Reshaping a nanobody against a LytTR family regulator

The surface we are looking at is a stretch of beta strands and connecting loops, where aromatic side chains lie among acidic and basic ones. It belongs to a LytTR family transcriptional regulator from Absicoccus porci, and the binder covering it is a nanobody of 112 residues.

Here is the target: MKVVYEQVHEMEEESAYIRAVEKTSTIQSAIDLLKSGDGVIWCRHQNKIIRIPMHQIYYVESVDKHTYVYLMNTWYETKHRLYELENVLDPLFARCSKAMIINLRKVKQVQYEMGGRMRAELFNGEEVIISRSYVKEIKRRLDL

And here is the starting design: EVQLVESGGGLVQAGGSLRLSCVASGITLSKYHAAWYRQPPGNERDWVATIRLDDTMYADSVKGRFTVSRDNAKNTLYLQMNSLEPEDTATYYCWDRANEIWGQGTLVTVSS

Modelled complex:
Amino acid sequence: MKVVYEQVHEMEEESAYIRAVEKTSTIQSAIDLLKSGDGVIWCRHQNKIIRIPMHQIYYVESVDKHTYVYLMNTWYETKHRLYELENVLDPLFARCSKAMIINLRKVKQVQYEMGGRMRAELFNGEEVIISRSYVKEIKRRLDL
Amino acid sequence: EVQLVESGGGLVQAGGSLRLSCVASGITLSKYHAAWYRQPPGNERDWVATIRLDDTMYADSVKGRFTVSRDNAKNTLYLQMNSLEPEDTATYYCWDRANEIWGQGTLVTVSS
Repeated sequence: MKVVYEQVHEMEEESAYIRAVEKTSTIQSAIDLLKSGDGVIWCRHQNKIIRIPMHQIYYVESVDKHTYVYLMNTWYETKHRLYELENVLDPLFARCSKAMIINLRKVKQVQYEMGGRMRAELFNGEEVIISRSYVKEIKRRLDL
Repeated sequence: EVQLVESGGGLVQAGGSLRLSCVASGITLSKYHAAWYRQPPGNERDWVATIRLDDTMYADSVKGRFTVSRDNAKNTLYLQMNSLEPEDTATYYCWDRANEIWGQGTLVTVSS
């Protein structure tokens, strides 16, 4: 597919125009990314409530009734429960265990382990476990 | 087999210090997220401190008094506890993110 980028000075609303013989799965994925916009999760930092863009999130974890949002090398707490975040986070987030949601965009590589688990290496070098009962869905999402 | 074994707990007077150790076997602590939790008698388990990559984070109740650190050569996580208060009395647990396991715990008792 031929792709052209043109920087413009000002527009009321930026747009994308796609012409193709058919809408392939690749084209649909590109459309979904363009339509998703910049979702955010509100988090706490000290005495402030801050806006965290979803695309910066590596994973989200529930620990002892607290929910933490992890970025590349820092983290924040959110008041949202993990189950609420499953409904709010965009489709490229997936539950990987009882206590964790992973951003599939941040998965660099995976390795199968004994016992049916997968180990995911993230782009920041961190490793997380995909529990056995979540492996099938994550494999499907990663097209493995 | 993956195991975490805590040690270093005991009885200490208020104002005193202890250093807890958590020795890991069957895993390598250098690449990932590890934490300390504590369970006061008759209460729920509370988060204490986390070391993630090169970042550390502390619960407000222990900030400035406790320090988490890691010795990758010994595959050991440490919790240095200073200026201990009776409210710090608890069983302290080590937690490993990558394998989702707890240690058995080590009891810390702080007397008045």

Every structure here is modelled, and every verdict on binding is a prediction drawn from those models, with nothing measured. Numbering runs sequentially along each chain and follows no antibody scheme. Each candidate is made from, and compared with, the best design so far, which we call the incumbent.

1. We begin in CDR1 with H to E at position 33. The histidine hydrogen-bonds to the target's Y59 and rests against its Y70. In the model, this swap seems to diminish affinity, so we keep the starting design. The candidate has no reliable placement on the target. Glutamate probably makes a poor substitute for a ring beside those tyrosines, and it brings negative charge toward the target's E61 and E126.

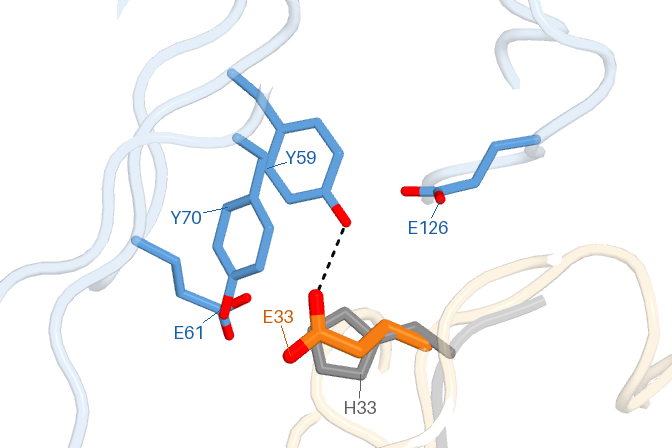
H to E at position 33, with the old side chain gray, the new one orange, and target residues Y59, E61, Y70 and E126 blue. These views use one predicted model apiece and draw its polar contacts as dashes; the text goes by what most predictions agree on, which may be fewer bonds.

2. Next is M to I at position 57, in CDR2, where methionine lies against the target's W75. Now, when it comes to this swap, predicted binding gets worse, and methionine stays. The model cannot settle on how this candidate sits. Both residues are hydrophobic, so shape is the likely issue: a flexible methionine can mould itself to a tryptophan ring more easily than a branched isoleucine can.

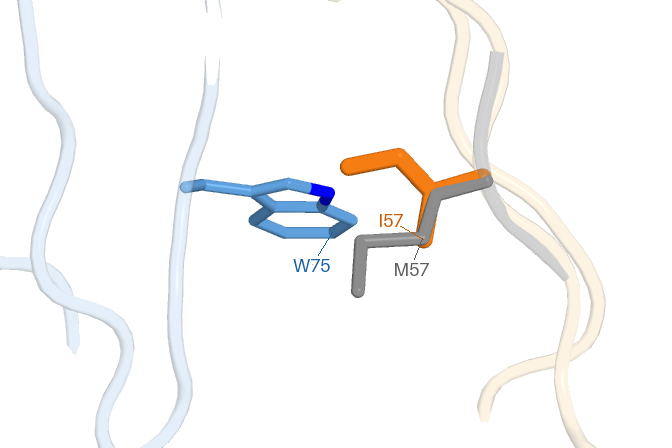
M to I at position 57 beside target W75, with the candidate laid onto the earlier design's pose.

3. Nearby, we have D to Q at position 55. The aspartate only grazes the target's N73 and T74. As far as predicted binding goes, the swap is beneficial, and this candidate becomes the incumbent. Glutamine hydrogen-bonds to the backbone of target N73 and fits against N73, T74 and W75, suggesting that a longer, neutral side chain reaches this loop better. The gain comes even though binder E44 loses its salt bridge to target K65, and binder D46 ends up near the like-charged target D64.

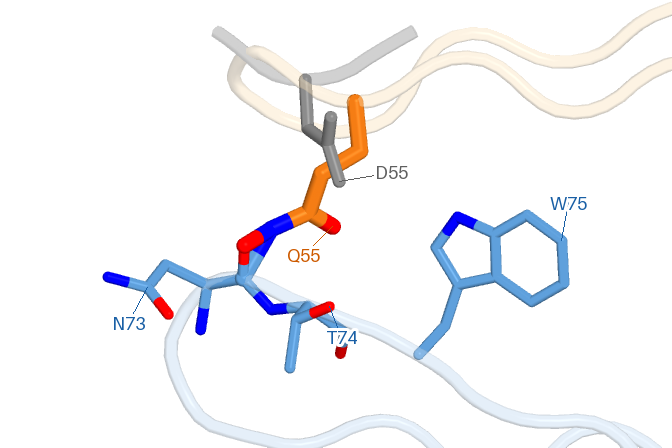
D to Q at position 55, with target N73, T74 and W75.

4. One step along is T to N at position 56, where threonine just brushes the target's W75. With this swap, computed binding comes out about equal to the incumbent's, and we keep threonine. Asparagine makes no lasting contact with the target, so presumably there is little at stake between these two small polar residues.

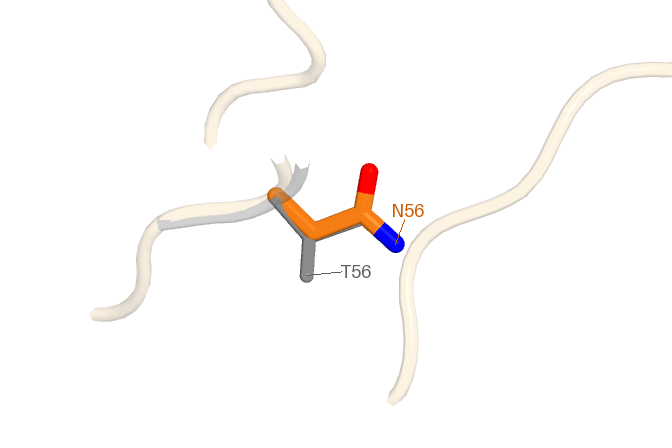
T to N at position 56, with the old binder laid onto the new pose and no target residue near enough to draw.

5. Now take Q to R at position 55. The glutamine holds the backbone of target N73 and touches N73, T74 and W75. When arginine is introduced into the incumbent, predicted binding is greatly weakened, so glutamine remains. No convincing arrangement of the complex emerges. Arginine may be too long for the space along this loop, or its positive charge may be unwelcome there.

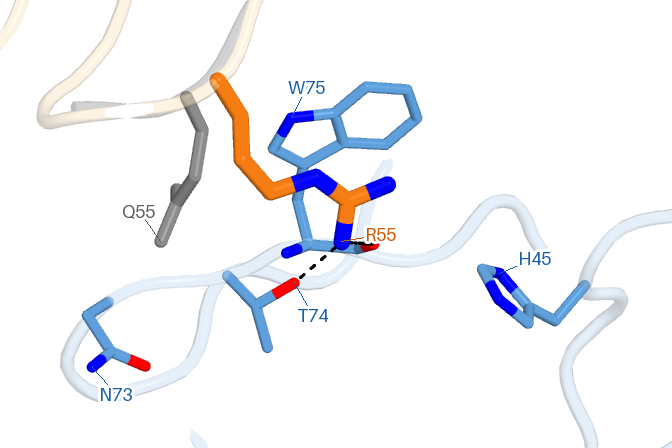
Q to R at position 55, with target H45, N73, T74 and W75.

6. This candidate combines L to P at position 53 with N to L at position 99. In the incumbent, L53 leans on target E126, while N99, in CDR3, hydrogen-bonds to target R117. All told, the double variant is predicted to bind far more weakly, and neither swap is kept. Its position on the target is uncertain. Proline could distort CDR2, and a leucine side chain cannot accept a hydrogen bond from arginine, but we cannot divide the blame.

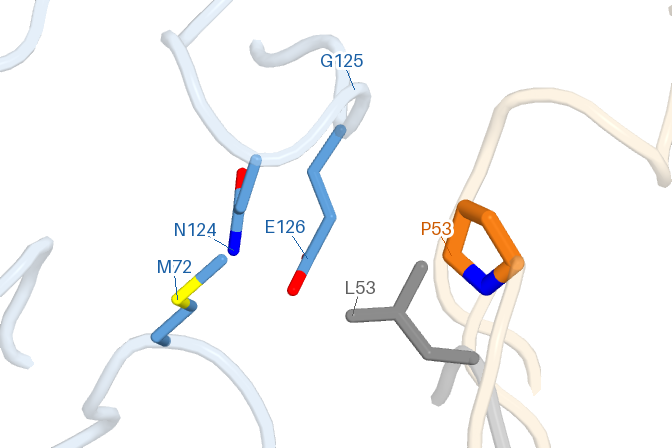
L to P at position 53, with target M72, N124, G125 and E126.

7. Consider R to E at position 52. This arginine hydrogen-bonds to the target's Y59 and to its backbone at L71 and T74, lies against its Y59, Y70 and E126, and forms a salt bridge with that glutamate. The swap seems to diminish modelled affinity sharply, and the incumbent stands. The model finds no dependable way to dock the candidate. Reversing the charge probably turns attraction to E126 into repulsion, while removing the donors that the target's backbone carbonyls need.

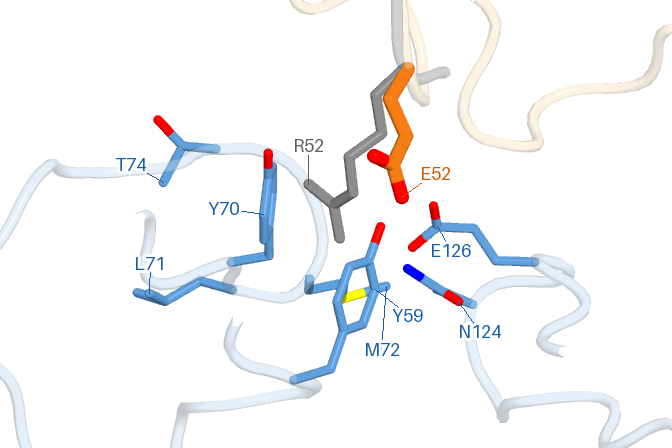
R to E at position 52, with the candidate laid onto the earlier design's pose among target residues including Y59, Y70, L71, T74 and E126.

8. Back in CDR1, we pair Y to F at position 32 with A to L at position 34. The tyrosine hydrogen-bonds to target R119 and E127 and rests on the latter, while the alanine has no regular partner on the target. When it comes to this pair, predicted binding gets better, and both swaps go forward. The binder shifts, setting F32 against target N124, G125 and E126, while L34 makes no consistent contact. New hydrogen bonds join binder Q55 to the backbone of target W75, binder D60 to target H66, and binder R97 to target Y59. Losing the hydroxyl may free the ring to move, or leucine may alter the binder's own packing; this candidate cannot tell us which.

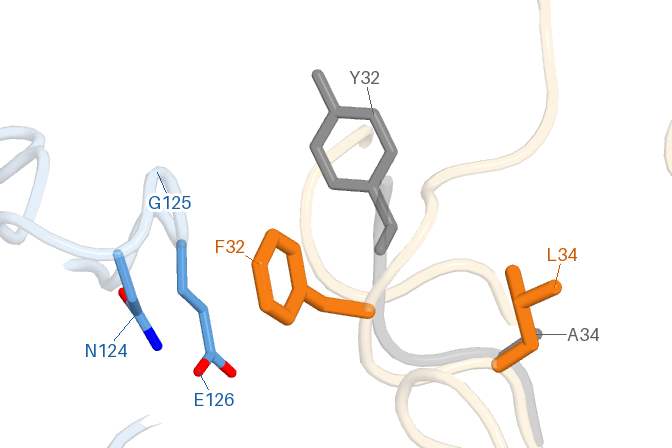
Y to F at position 32 and A to L at position 34, with target N124, G125 and E126 and the old binder laid onto the new pose.

9. Next comes L to G at position 53, where leucine now sits against the target's N73. As far as binding the target goes, the swap is predicted to be detrimental, so leucine stays. Glycine has no stable contact, and other residues suffer too: binder H33 loses its hydrogen bond to target Y59, and binder Q55 loses those to target T74 and the W75 backbone. Leucine's bulk may help seat CDR2, whereas glycine would loosen it.

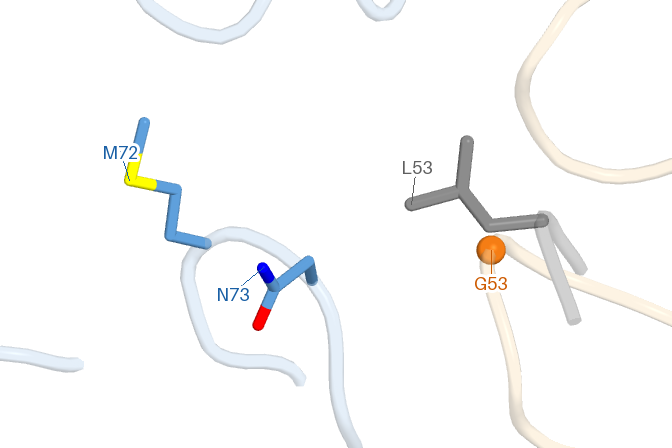
L to G at position 53, with target M72 and N73.

10. We turn to Q to S at position 55. In this incumbent, glutamine lies along target T74 and W75, hydrogen-bonding to the former and to the backbone of the latter. With serine, computed binding comes out weaker than for the incumbent, which we retain. Serine finds a hydrogen bond to the backbone of target N73, but the binder moves, and its F32 leaves target N124, G125 and E126. Glutamine has now outperformed aspartate, arginine and serine, plausibly because it offers reach without charge.

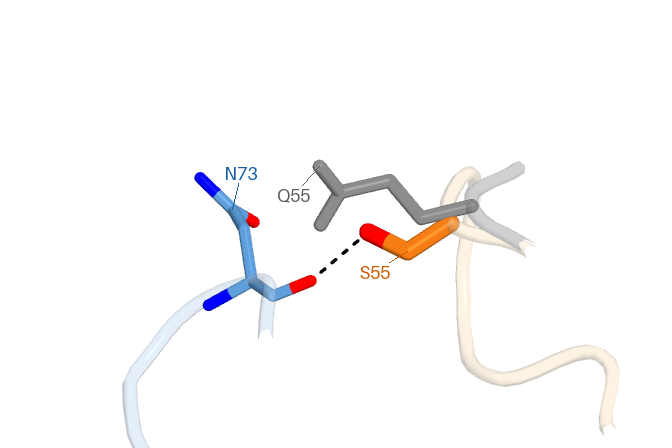
Q to S at position 55 near target N73, with the old binder laid onto the new pose.

11. Over in CDR3, we have R to P at position 97. The arginine hydrogen-bonds to target Y59 and forms salt bridges with target E61 and E126. When proline is introduced into the incumbent, predicted binding is greatly improved, and this candidate takes over. Proline itself has no persistent contact with the target. Instead the pose shifts: binder F32 trades target N124, G125 and E126 for E127, and binder K31 settles against E127, with a hydrogen bond between their backbones. Perhaps proline stiffens CDR3, or removing a long side chain lets CDR1 seat better. The contacts alone do not explain so large a gain.

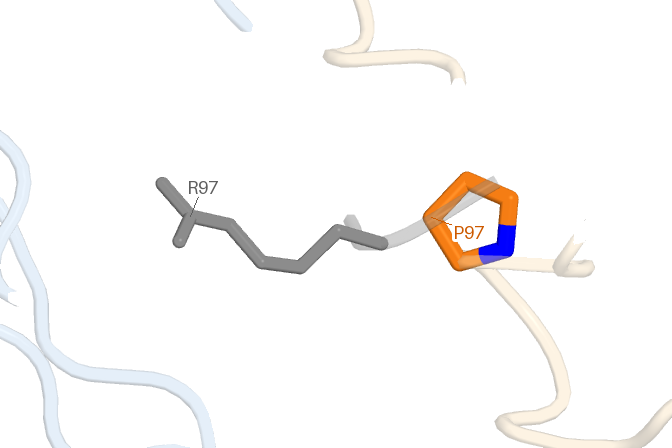
R to P at position 97, with the old binder laid onto the new pose and no target residue close enough to show.

12. Here we combine I to L at position 27 with R to Q at position 52. The isoleucine scarcely reaches target R119. The arginine has its hydrogen bonds to target Y59, L71 and T74 and its salt bridge to E126, and it also lies against the target's Y70 and W75. All told, this variant is expected to bind much more weakly, and we drop both swaps. There is no trustworthy pose to inspect. Suspicion falls on position 52, since glutamine lacks arginine's charge and length and glutamate also fared badly, though the swap at 27 is never tested alone.

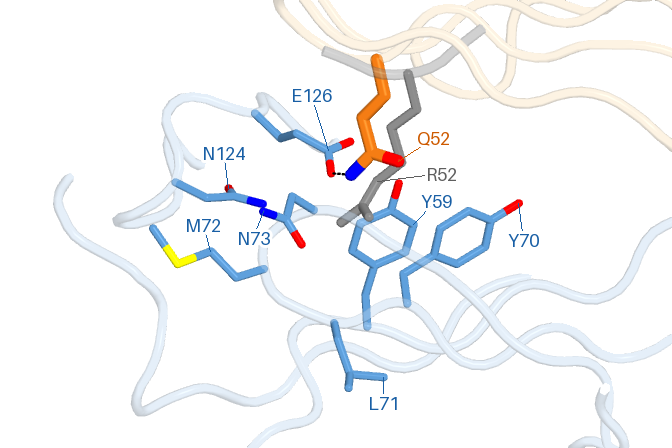
R to Q at position 52, with target residues including Y59, Y70, L71 and E126.

13. Now take F to Y at position 32 together with T to Y at position 50. The phenylalanine rests on target E127 and I129, and the threonine on target W75. The pair seems to diminish predicted affinity severely, leaving the incumbent in place. The model cannot place this candidate with any assurance. A bulky tyrosine at 50 could crowd W75, and the hydroxyl at 32, accommodated in earlier designs, might not suit the present pose. Either or both could be responsible.

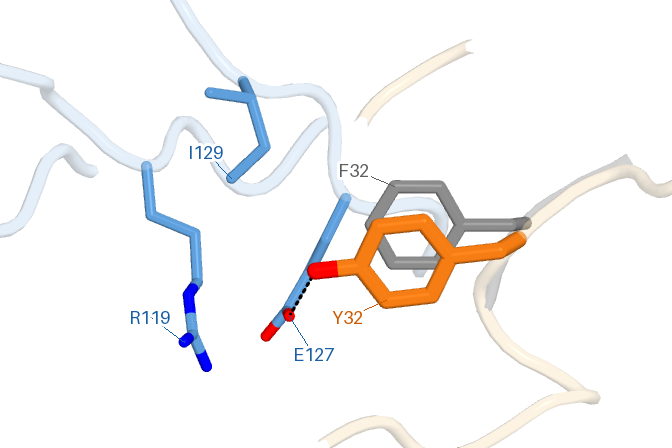
F to Y at position 32, with target R119, E127 and I129.

14. The next swap is A to F at position 98, where alanine only skims the target's R117 and I129. When it comes to this change, modelled binding gets worse, so alanine is retained. Phenylalanine does press against both residues, and its backbone hydrogen-bonds to R117, but binder Q55 comes away from target W75. The added bulk may buy contact at CDR3 at the expense of the fit at CDR2.

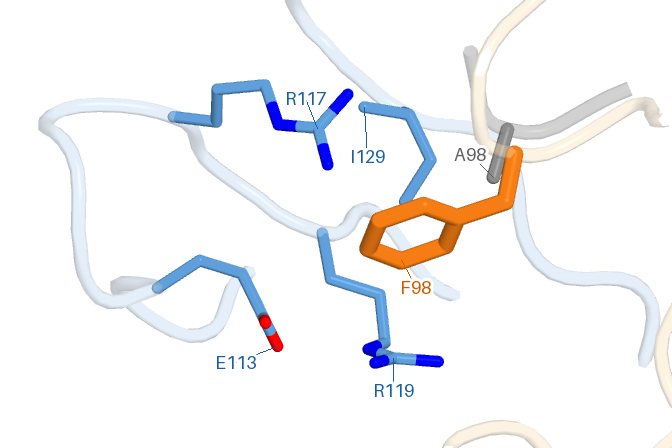
A to F at position 98, with target E113, R117, R119 and I129.

15. Staying in CDR3, we pair W to F at position 95 with N to V at position 99. The tryptophan hydrogen-bonds to target E61 and covers target V63, and the asparagine hydrogen-bonds to target R117. As far as predicted binding goes, the pair is highly detrimental, and neither swap survives. Binder F95 still meets V63, but V99 hardly reaches R117, and both hydrogen bonds are gone. Binder P97 gains contact with target E61, while Q55 loses target W75. Stripping away two polar partners for charged residues is the likely cost, though their shares are unknown.

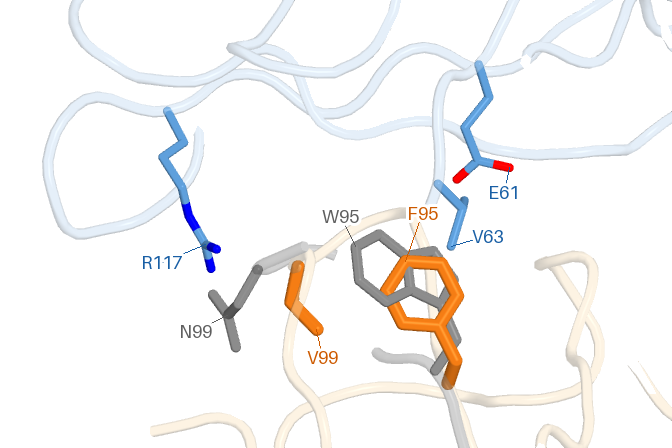
W to F at position 95 and N to V at position 99, with target E61, V63 and R117.

16. In CDR1, consider K to Y at position 31. The lysine lies against target E127, pairing with it through both a salt bridge and a backbone hydrogen bond. With tyrosine, predicted binding comes out far weaker than for the incumbent, so lysine stays. Tyrosine makes only glancing contact with target G125, E126 and E127. Binder F32 loses target I129, and binder H33 loses its packing against target Y59 and its hydrogen bond to target E61. The lysine's hold on E127 probably anchors the whole loop.

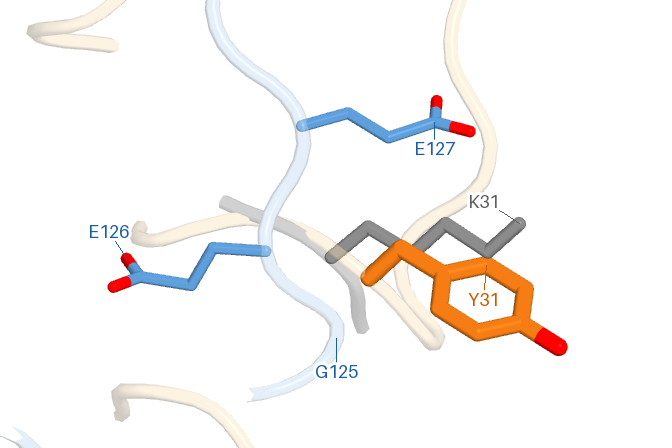
K to Y at position 31, with target G125, E126 and E127.

The best design overall is therefore candidate 11, which is predicted to bind far better than the start and has a confidently modelled interface. It carries Y to F at position 32, A to L at position 34, D to Q at position 55 and R to P at position 97.

Here is its sequence: EVQLVESGGGLVQAGGSLRLSCVASGITLSKFHLAWYRQPPGNERDWVATIRLDQTMYADSVKGRFTVSRDNAKNTLYLQMNSLEPEDTATYYCWDPANEIWGQGTLVTVSS

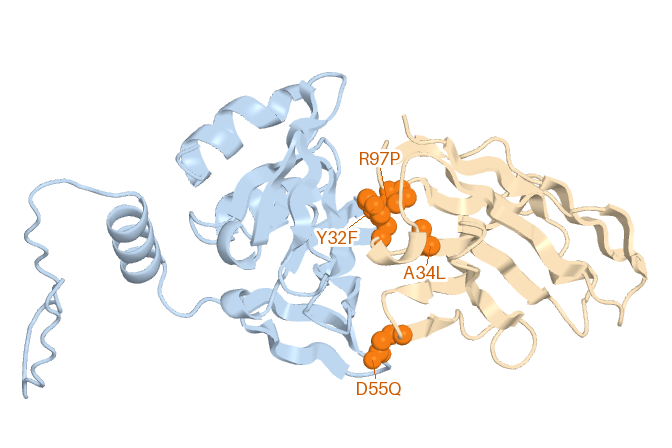
The whole final complex, with the target pale blue, the binder pale orange, and side chains that differ from the start as orange spheres.

So what does this target want from a binder? The predictions favor positive side chains facing its neighbouring glutamates: binder K31 at target E127, and binder R52 at target E126, where arginine also reaches Y59 and the backbone of a nearby loop. They favor histidine at 33 against the target's Y59 and Y70. Around target W75 they prefer flexible, uncharged side chains, glutamine at 55 and methionine at 57, with leucine ahead of glycine nearby at 53. At 97 they prefer proline to arginine, despite the salt bridges given up.

On the evidence of paired swaps only, they also favor F32 with L34 in the binder, a small residue at 50, and hydrogen-bonding side chains at 95 and 99 for target E61 and R117. They argue against acidic residues at 33, 52 and 55, against serine or arginine at 55, and against aromatic bulk at 31 or 98, even where that bulk adds contacts of its own.